Worked steps at a polysaccharide deacetylase surface: a 63-residue minibinder

The target is a polysaccharide deacetylase from Alphaproteobacteria; the sequence shown may be one domain of it. Enzymes of this family remove acetyl groups from sugar polymers.

Target sequence: MAADPWVDLTAELDAWAAAGRAASFWWRDDDATAPSPALDRLLGRAEACGVPLALAVIPATAGPALGDRLAAAPAGIRVLVHGWSHGNHARPDKKKSELACGRPMAEMTADLTRGRARLDELFGPRLLPVLTPPWNRLPAPLIRELPAIGINGLSRFKPRKTRTPAPGVVEVNTHIDPIDWHGGRGFTGEVAALGAIAAHLAARRTGRADPTEPTGLLTHHLVHDQALDGFLDRLMAHFAAHPAVIWPDLQTVFAA
Starting binder sequence: MTLEEFKAMSREEQKAAMEQLDKEMAVVFEEVKDTIYEDGPSDDQLERMEDLYQEMLMVYEAQ

Predicted structure:
Amino acid sequence: MAADPWVDLTAELDAWAAAGRAASFWWRDDDATAPSPALDRLLGRAEACGVPLALAVIPATAGPALGDRLAAAPAGIRVLVHGWSHGNHARPDKKKSELACGRPMAEMTADLTRGRARLDELFGPRLLPVLTPPWNRLPAPLIRELPAIGINGLSRFKPRKTRTPAPGVVEVNTHIDPIDWHGGRGFTGEVAALGAIAAHLAARRTGRADPTEPTGLLTHHLVHDQALDGFLDRLMAHFAAHPAVIWPDLQTVFAA
Amino acid sequence: MTLEEFKAMSREEQKAAMEQLDKEMAVVFEEVKDTIYEDGPSDDQLERMEDLYQEMLMVYEAQ
């Protein structure tokens, strides 16, 4: 039989169950701004699956209409701080970043302070004070500044190197991004996406990655094609059918 | 519009004014959303969104 990535994922999840361990997952979606048909599809999927969703909201472009939209959403939908405006402040010869190395620290902390404040105003108790930097990049010295501005969590991409990159900051990253950003922003395909999920689970189970970091799915609702949406539906059904899979509430995911 | 002008409106007029502000924000959002994956919104776009945000906040709190 040719290799089947769904069979491989099931085998990895079976290995977790055989070890008496729960395979924890979490779901982050980036770039929410205003209500949209794409956002409605995302929220509908999360509700239908009954899983928590962390929605990283761009504060500068968010408004009361988004606040009203999320007021009606299930309690498991939480809001993270996605920088300020998703503006690129990197030099042209550097990788894109809003919180770019070389920006004055005071400008970056001011951006994050007003961003957090706006999201608190719009979303209240739905806000988790977790920074998800645009493009998943920020200067290391800024991490130490986060608690003073009321941010006690950080979420980037790839297995974390440490749970606490600075005093008062817990890092929980995402590990699977099923969009092919370099090839036209379509779905990467099942082989690549399921392979990445199984690989991070295996690394956690075998000690090659932090076993306590839940495996994070990263999505971008504004750029989904129909193939990616169909894959997400099949993936969530696959997870719901496997007894090893758990979806901890998002406060527990980021608990110190 | 000003807070005084909004408060002078009937409830039906207030609802229509709030709906119009929502539409204006949606228009700016459509212009801005494609910039997210490039360099982000321009300074002019951010100023428009900030002005709309403050006006929306004012009327939502006053209703």

The binder meets the target through its second and third helices and the loop between them. On the target, the site combines greasy and small residues (Ile58, Thr61, Pro64, Leu222, Val223), aromatic ones (Trp84, Trp181), and charged ones: Asp31, Asp68 and Glu121 are acidic, Lys96, Arg118 and Arg185 basic. In the starting model, binder Phe29, Ile36 and Tyr37 on helix 2 face target residues from Asp31 to Val223. The loop reaches Ser85, Asn88 and Lys96, and helix 3 lies along Thr61, Pro64 and Arg118.

Nothing here is measured: the structures are models, and each effect is judged by how a structure prediction model scores the interface. Whether any of these designs binds in reality is unknown. Each step starts from the baseline, meaning the best design so far.

1. What happens to the starting design with D39Y + L46Y, one swap in the loop and one at the start of helix 3? Prediction: the modelled interaction gets much weaker, and the baseline stays. In the baseline, binder Asp39 hydrogen-bonds to target Asn88 through both backbone and side chain, while Leu46 rests against Ser85. With both tyrosines the model no longer settles on a placement, so there are no new contacts to read. Tyrosine is much larger than aspartate and lacks its charge, which may disturb the Asn88 pairing, but the two swaps cannot be separated.

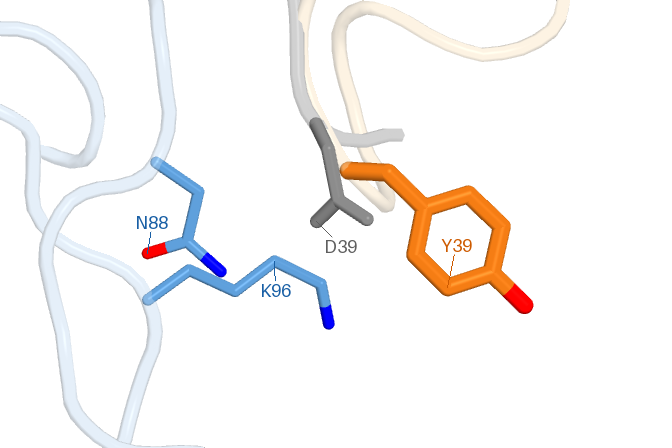
Close-up of D39Y, with the old side chain gray, the new one orange, and target residues Asn88 and Lys96 blue. Here and below, any dashes link polar atoms that lie close in one sampled model; the discussion ignores those that don't recur across predictions.

2. What does Y37P + E38P do, where helix 2 runs into the loop? Prediction: much weaker again, so the baseline is unchanged. Binder Tyr37 hydrogen-bonds to target Asp31 and lies against Trp181, Arg185 and Val223; Glu38 forms salt bridges with Lys96 and Arg185. Both residues also make backbone hydrogen bonds to Lys96. The double variant has no reliable placement. Proline has neither tyrosine's ring and hydroxyl nor glutamate's charge, a likely reason for the loss, though the pair leaves each share unknown.

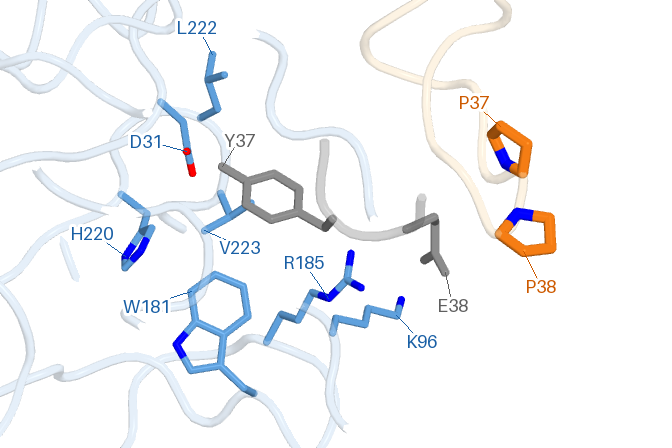
Close-up of Y37P and E38P, laid onto the earlier design's pose, with target residues Asp31, Lys96, Trp181, Arg185, His220, Leu222 and Val223.

3. What if only D22F is made, near the start of helix 2? Prediction: this single swap leaves the modelled interaction much weaker, and it is not kept. Asp22 has no steady contact with the target in the baseline, and the phenylalanine variant is not placed with any confidence. The contacts therefore do not explain the result.

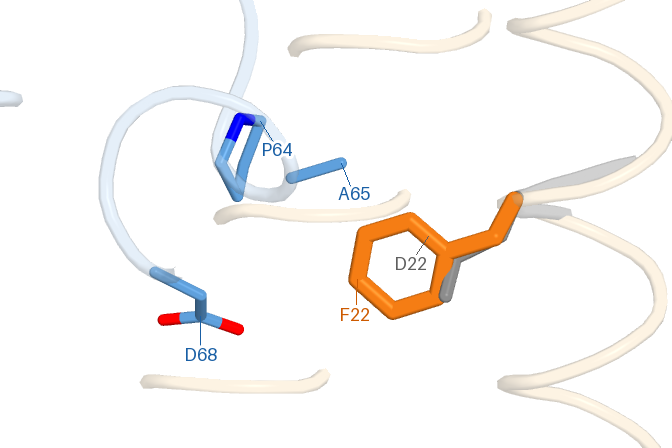
Close-up of D22F, laid onto the earlier design's pose, with target residues Pro64, Ala65 and Asp68.

4. How does the design respond to I36V + Y37K, two neighbors late in helix 2? Prediction: the modelled interaction becomes much weaker, and the baseline holds. Ile36 touches target Asp31, Ile58 and His86, and its backbone hydrogen-bonds to His86; Tyr37 has the contacts described in step 2. None can be traced in the variant, whose position is uncertain. Lysine gives up tyrosine's ring and puts positive charge near Arg185 and Lys96, which probably hurts, but valine's part cannot be ruled out.

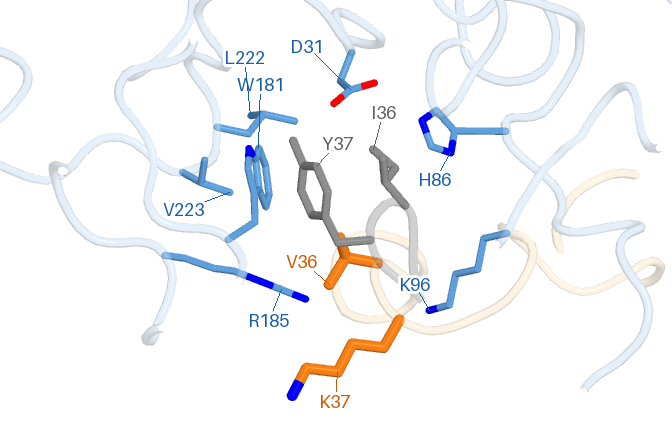
Close-up of Y37K and I36V, laid onto the earlier design's pose, with target residues Asp31, His86, Lys96, Trp181, Arg185, Leu222 and Val223.

5. What does D34G do, in helix 2? Prediction: the modelled interaction gets stronger, and D34G joins the baseline. Neither the old aspartate nor the new glycine has a steady contact with the target, so the interface offers no explanation. The gain is also not one to assume elsewhere, since glycine generally makes helices less stable.

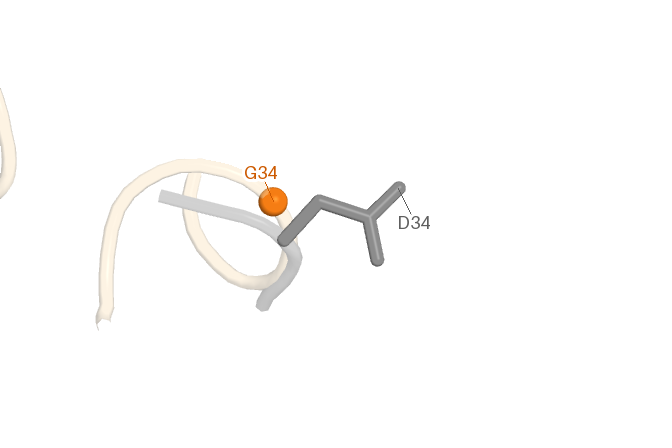
Close-up of D34G, where no target residue is close enough to be drawn.

6. What follows from D51N, in helix 3? Prediction: the modelled interaction holds about level, so the baseline stays as it is. Asp51 has no steady target contact, and neither does the asparagine. A swap from a charged side chain to a neutral one of similar size, away from the target, might well matter little.

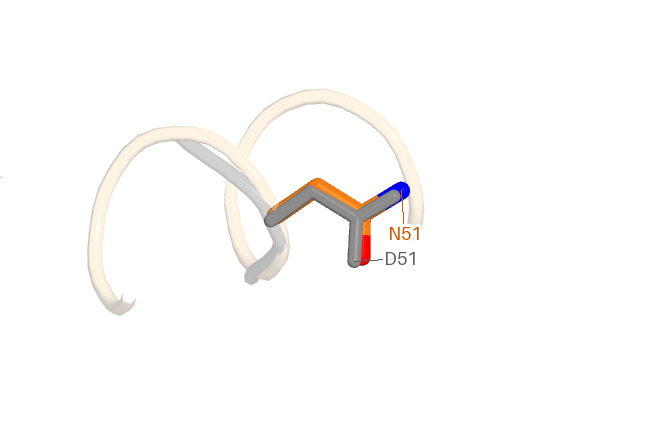
Close-up of D51N, where no target residue is close enough to be drawn.

7. What is the effect of P41A + L46K, in the loop and at the start of helix 3? Prediction: a large loss, with the modelled interaction much weaker and both swaps dropped. In the baseline, Pro41 and Leu46 both rest against target Ser85. The variant has no dependable placement, so the fate of those contacts is unknown. Replacing greasy leucine with charged lysine may be costly here, but alanine's smaller side chain could also contribute.

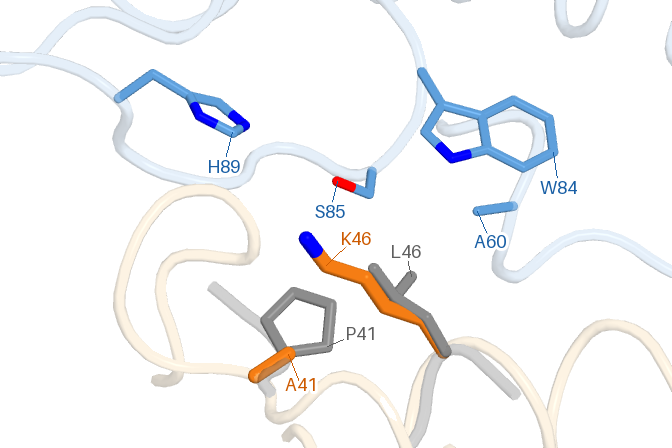
Close-up of L46K and P41A, laid onto the earlier design's pose, with target residues Ala60, Trp84, Ser85 and His89.

8. What if charge is kept at two positions, with K33R in helix 2 and E50D in helix 3? Prediction: the modelled interaction is essentially unchanged, and the baseline remains. Lys33 only grazes target Leu222, whereas Arg33 lies against it. At position 50, aspartate keeps glutamate's salt bridge with Arg118. Preserved charge at both sites probably accounts for the small effect.

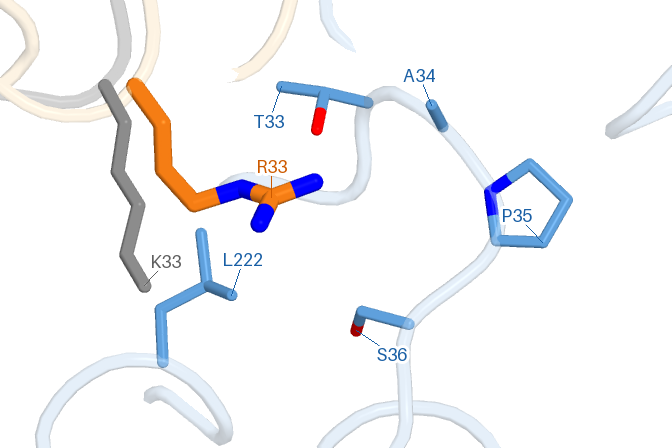
Close-up of K33R, with target residues Thr33, Ala34, Pro35, Ser36 and Leu222.

9. What happens when three tyrosines change together, as Y37W + Y53L + Y60Q? Prediction: the modelled interaction gets much weaker, and none of the three is kept. Trp37, in helix 2, retains the hydrogen bond to Asp31 and the backbone bond to Lys96, and touches Trp181, Arg185, Leu222 and Val223. In helix 3 more is lost: Leu53 keeps Arg118 but gives up Gly63, Pro64, Leu122 and the hydrogen bond to Glu121, while Gln60 keeps Pro64 but loses Asp68. Leucine has no hydroxyl or ring to replace tyrosine's contacts, a plausible cause, though the trio does not isolate it.

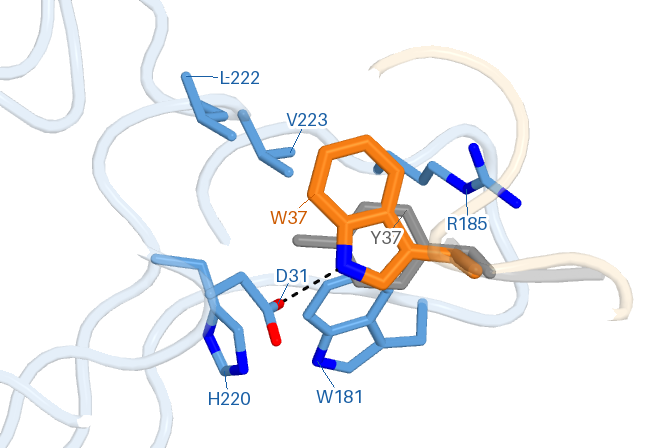
Close-up of Y37W, with target residues Asp31, Trp181, Arg185, His220, Leu222 and Val223.

10. What does F29V + I36S + P41L do, across helix 2 and the loop? Prediction: much weaker, so the baseline stands. Phe29 covers target Thr33 and Ala34, Ile36 reaches Asp31, Ile58 and His86, and Pro41 meets Ser85. The triple variant cannot be placed with confidence. Small, polar serine is a poor stand-in for isoleucine beside Ile58, which may be part of the problem, but any of the three could be responsible.

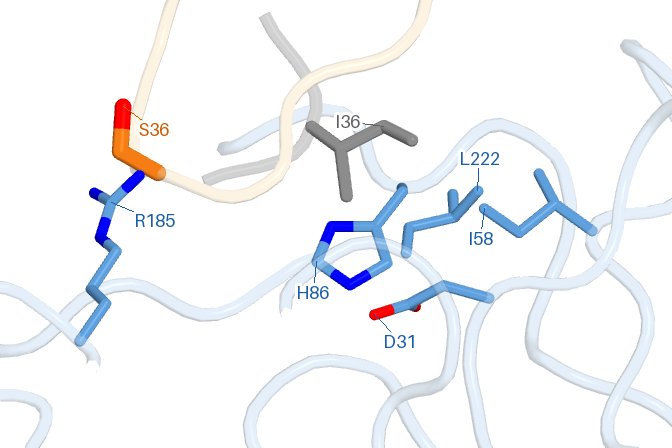
Close-up of I36S, laid onto the earlier design's pose, with target residues Asp31, Ile58, His86, Arg185 and Leu222.

11. What if Glu50 in helix 3 loses its charge, through E50Q? Prediction: the modelled interaction gets weaker, and the swap is not adopted. Glutamate's salt bridge with Arg118 gives way to a hydrogen bond. Gln50 also gains a side-chain hydrogen bond to the backbone of Ala60 and touches Trp84. These additions do not make up the difference, probably because a neutral amide pairs less strongly with arginine; E50D, which keeps the charge, is about neutral in step 8.

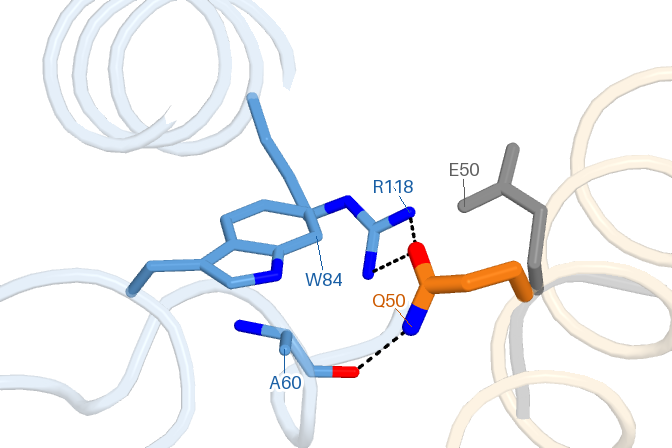
Close-up of E50Q, with target residues Ala60, Trp84 and Arg118.

12. How does M56Q + Y60R fare, further along helix 3? Prediction: the pair makes the modelled interaction stronger, and both swaps enter the baseline. Gln56 stays against Pro64, as Met56 does. Arg60 also keeps Pro64, and its contact with Asp68 becomes a salt bridge. Opposite charges meeting there is a likely source of the gain, but the swaps are not tested apart.

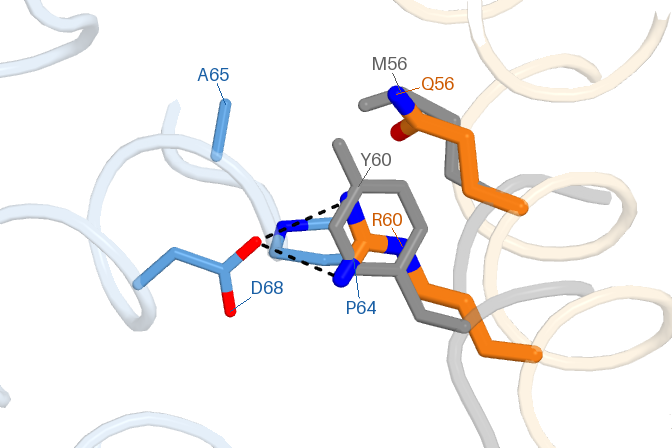
Close-up of Y60R and M56Q, with target residues Pro64, Ala65 and Asp68.

13. Does S42T, in the loop, alter anything? Prediction: no real change in the modelled interaction, so the baseline keeps serine. Neither side chain has a steady contact with the target. Threonine adds just one methyl group, so a small effect is unsurprising.

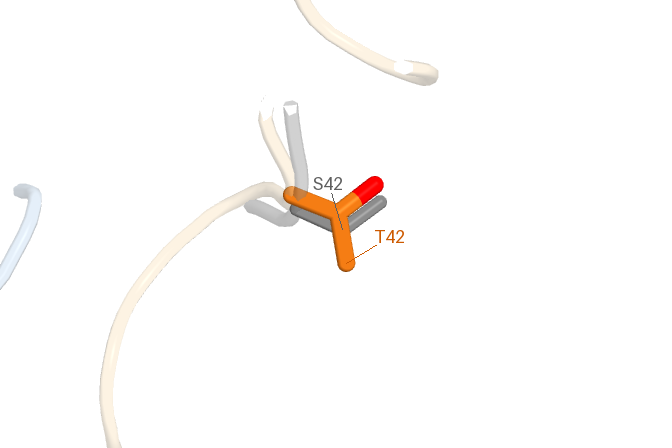
Close-up of S42T, where no target residue is close enough to be drawn.

14. What does G40H do, in the middle of the loop? Prediction: this one swap makes the modelled interaction much weaker, and glycine stays. Gly40 lies just within reach of target His86 and Gly87, while His40 presses on Gly87. The whole binder shifts, and contacts elsewhere disappear: Phe29 with Ala34, Ile36 with Ile58, and the backbone hydrogen bond from Glu38 to Lys96. Histidine is probably too bulky for this tight spot.

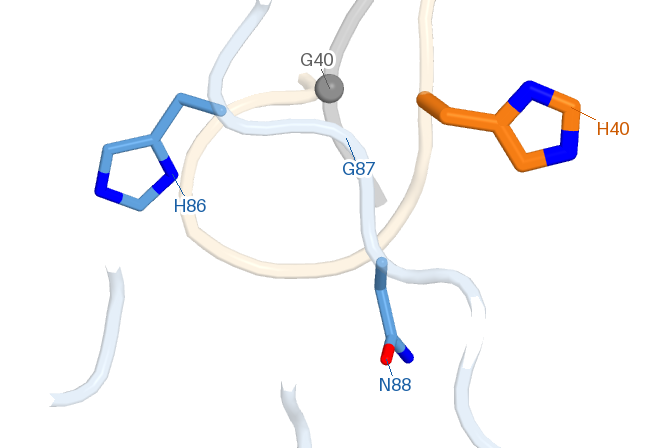
Close-up of G40H, with target residues His86, Gly87 and Asn88.

15. What comes of I36F + D39N + D51N, spread over helix 2, the loop and helix 3? Prediction: the modelled interaction gets stronger, and all three swaps are carried forward. Phe36 touches Thr33, Ile58, Thr61, His86 and Leu222, giving up Asp31 but keeping the backbone bond to His86. Asn39 preserves every Asn88 contact, and Asn51 still has none. Tyr37 gains a backbone hydrogen bond to Arg185, while Pro41 loses Ser85. The larger greasy surface of phenylalanine may help, but the step does not isolate it.

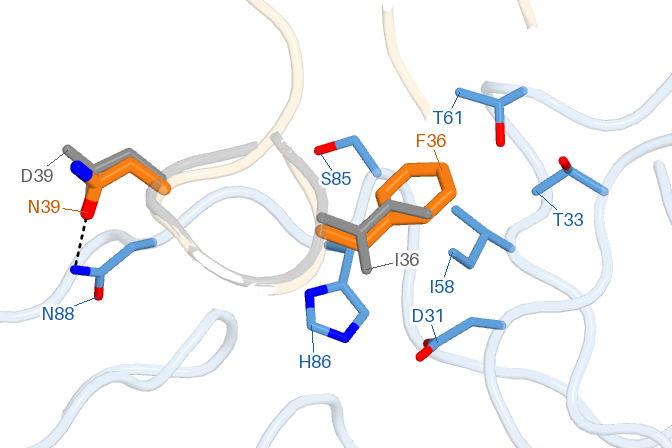
Close-up of I36F and D39N, with target residues Asp31, Thr33, Ile58, Thr61, Ser85, His86 and Asn88.

16. What if N39G + L46F is made on this new baseline? Prediction: the modelled interaction becomes much weaker, and neither swap is kept. Asn39 pairs with target Asn88 through backbone and side chain, and Leu46 rests on Ser85. The variant yields no trustworthy placement. Glycine has no side chain to hydrogen-bond with Asn88, a probable handicap, though phenylalanine at 46 may share the blame.

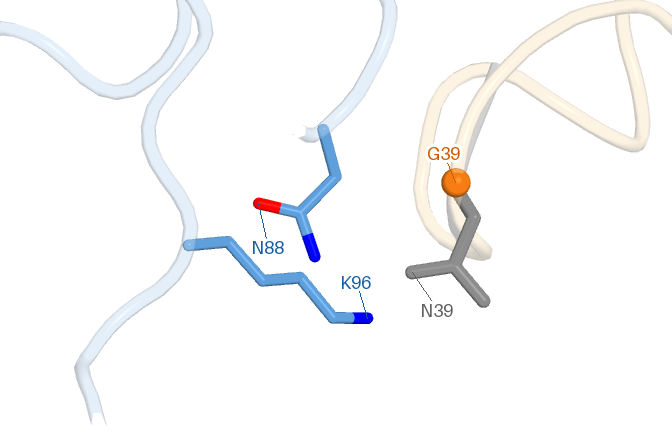
Close-up of N39G, with target residues Asn88 and Lys96.

17. What does Y53L do on its own, in helix 3? Prediction: the modelled interaction gets much weaker, and tyrosine remains. Leu53 still touches Pro64 and Arg118 but loses Gly63, Leu122 and the hydrogen bond to Glu121. Leu57 gains Pro64, while Phe36 loses Thr61 and Tyr37 loses its backbone bond to Arg185. Leucine cannot supply tyrosine's hydroxyl or aromatic ring, the likely root of the loss.

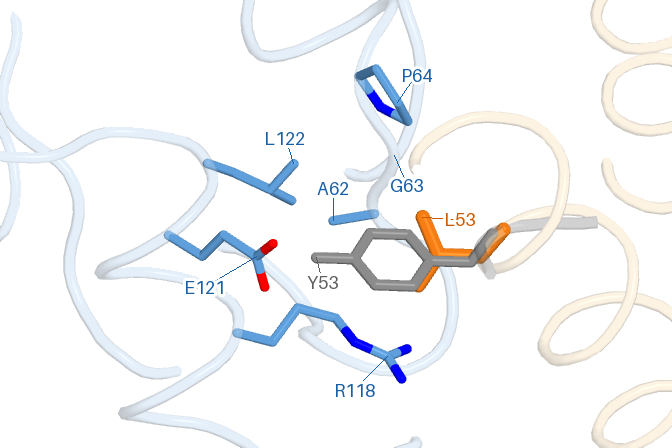
Close-up of Y53L, with target residues Ala62, Gly63, Pro64, Arg118, Glu121 and Leu122.

The best design overall is the baseline set in step 15. It carries D34G, I36F, D39N, D51N, M56Q and Y60R, and its modelled interaction is far stronger than the starting design's.

Final binder sequence: MTLEEFKAMSREEQKAAMEQLDKEMAVVFEEVKGTFYENGPSDDQLERMENLYQEQLMVREAQ

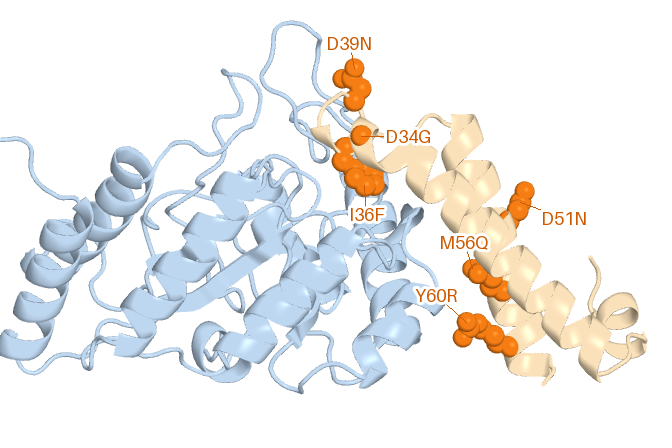
The whole final complex, with the target pale blue, the binder pale orange, and the side chains that differ from the start shown as orange spheres.

What does this target want from a binder? On helix 2, the predictions favor large greasy or aromatic side chains facing Thr33, Ile58 and Leu222. Phenylalanine at 36 belongs to a successful step, while valine and serine there appear only in failed combinations. Tyrosine at 37 pairs with Asp31 and lies by Trp181; proline, lysine and tryptophan all fail there, though always alongside other swaps.

In the loop, the predictions favor a small polar side chain at 39 to pair with Asn88, either aspartate or asparagine, and glycine at 40, where histidine alone is very costly. Glu38 faces Lys96 and Arg185, so an acid suits it. Leucine at 46 is the safe choice beside Ser85, since tyrosine, lysine and phenylalanine all sit in failed pairs.

On helix 3, the clearest needs are tyrosine at 53, by Pro64, Arg118 and Glu121, and a negative charge at 50 for Arg118. Arginine at 60 suits Asp68, with the credit shared with M56Q.

What should be avoided is loss of charge opposite Arg118, loss of the ring at 53, and bulk at 40. Two results stay unexplained by contacts: the benefit of glycine at 34 and the harm of phenylalanine at 22. They are reminders that positions away from the target can still matter to the prediction.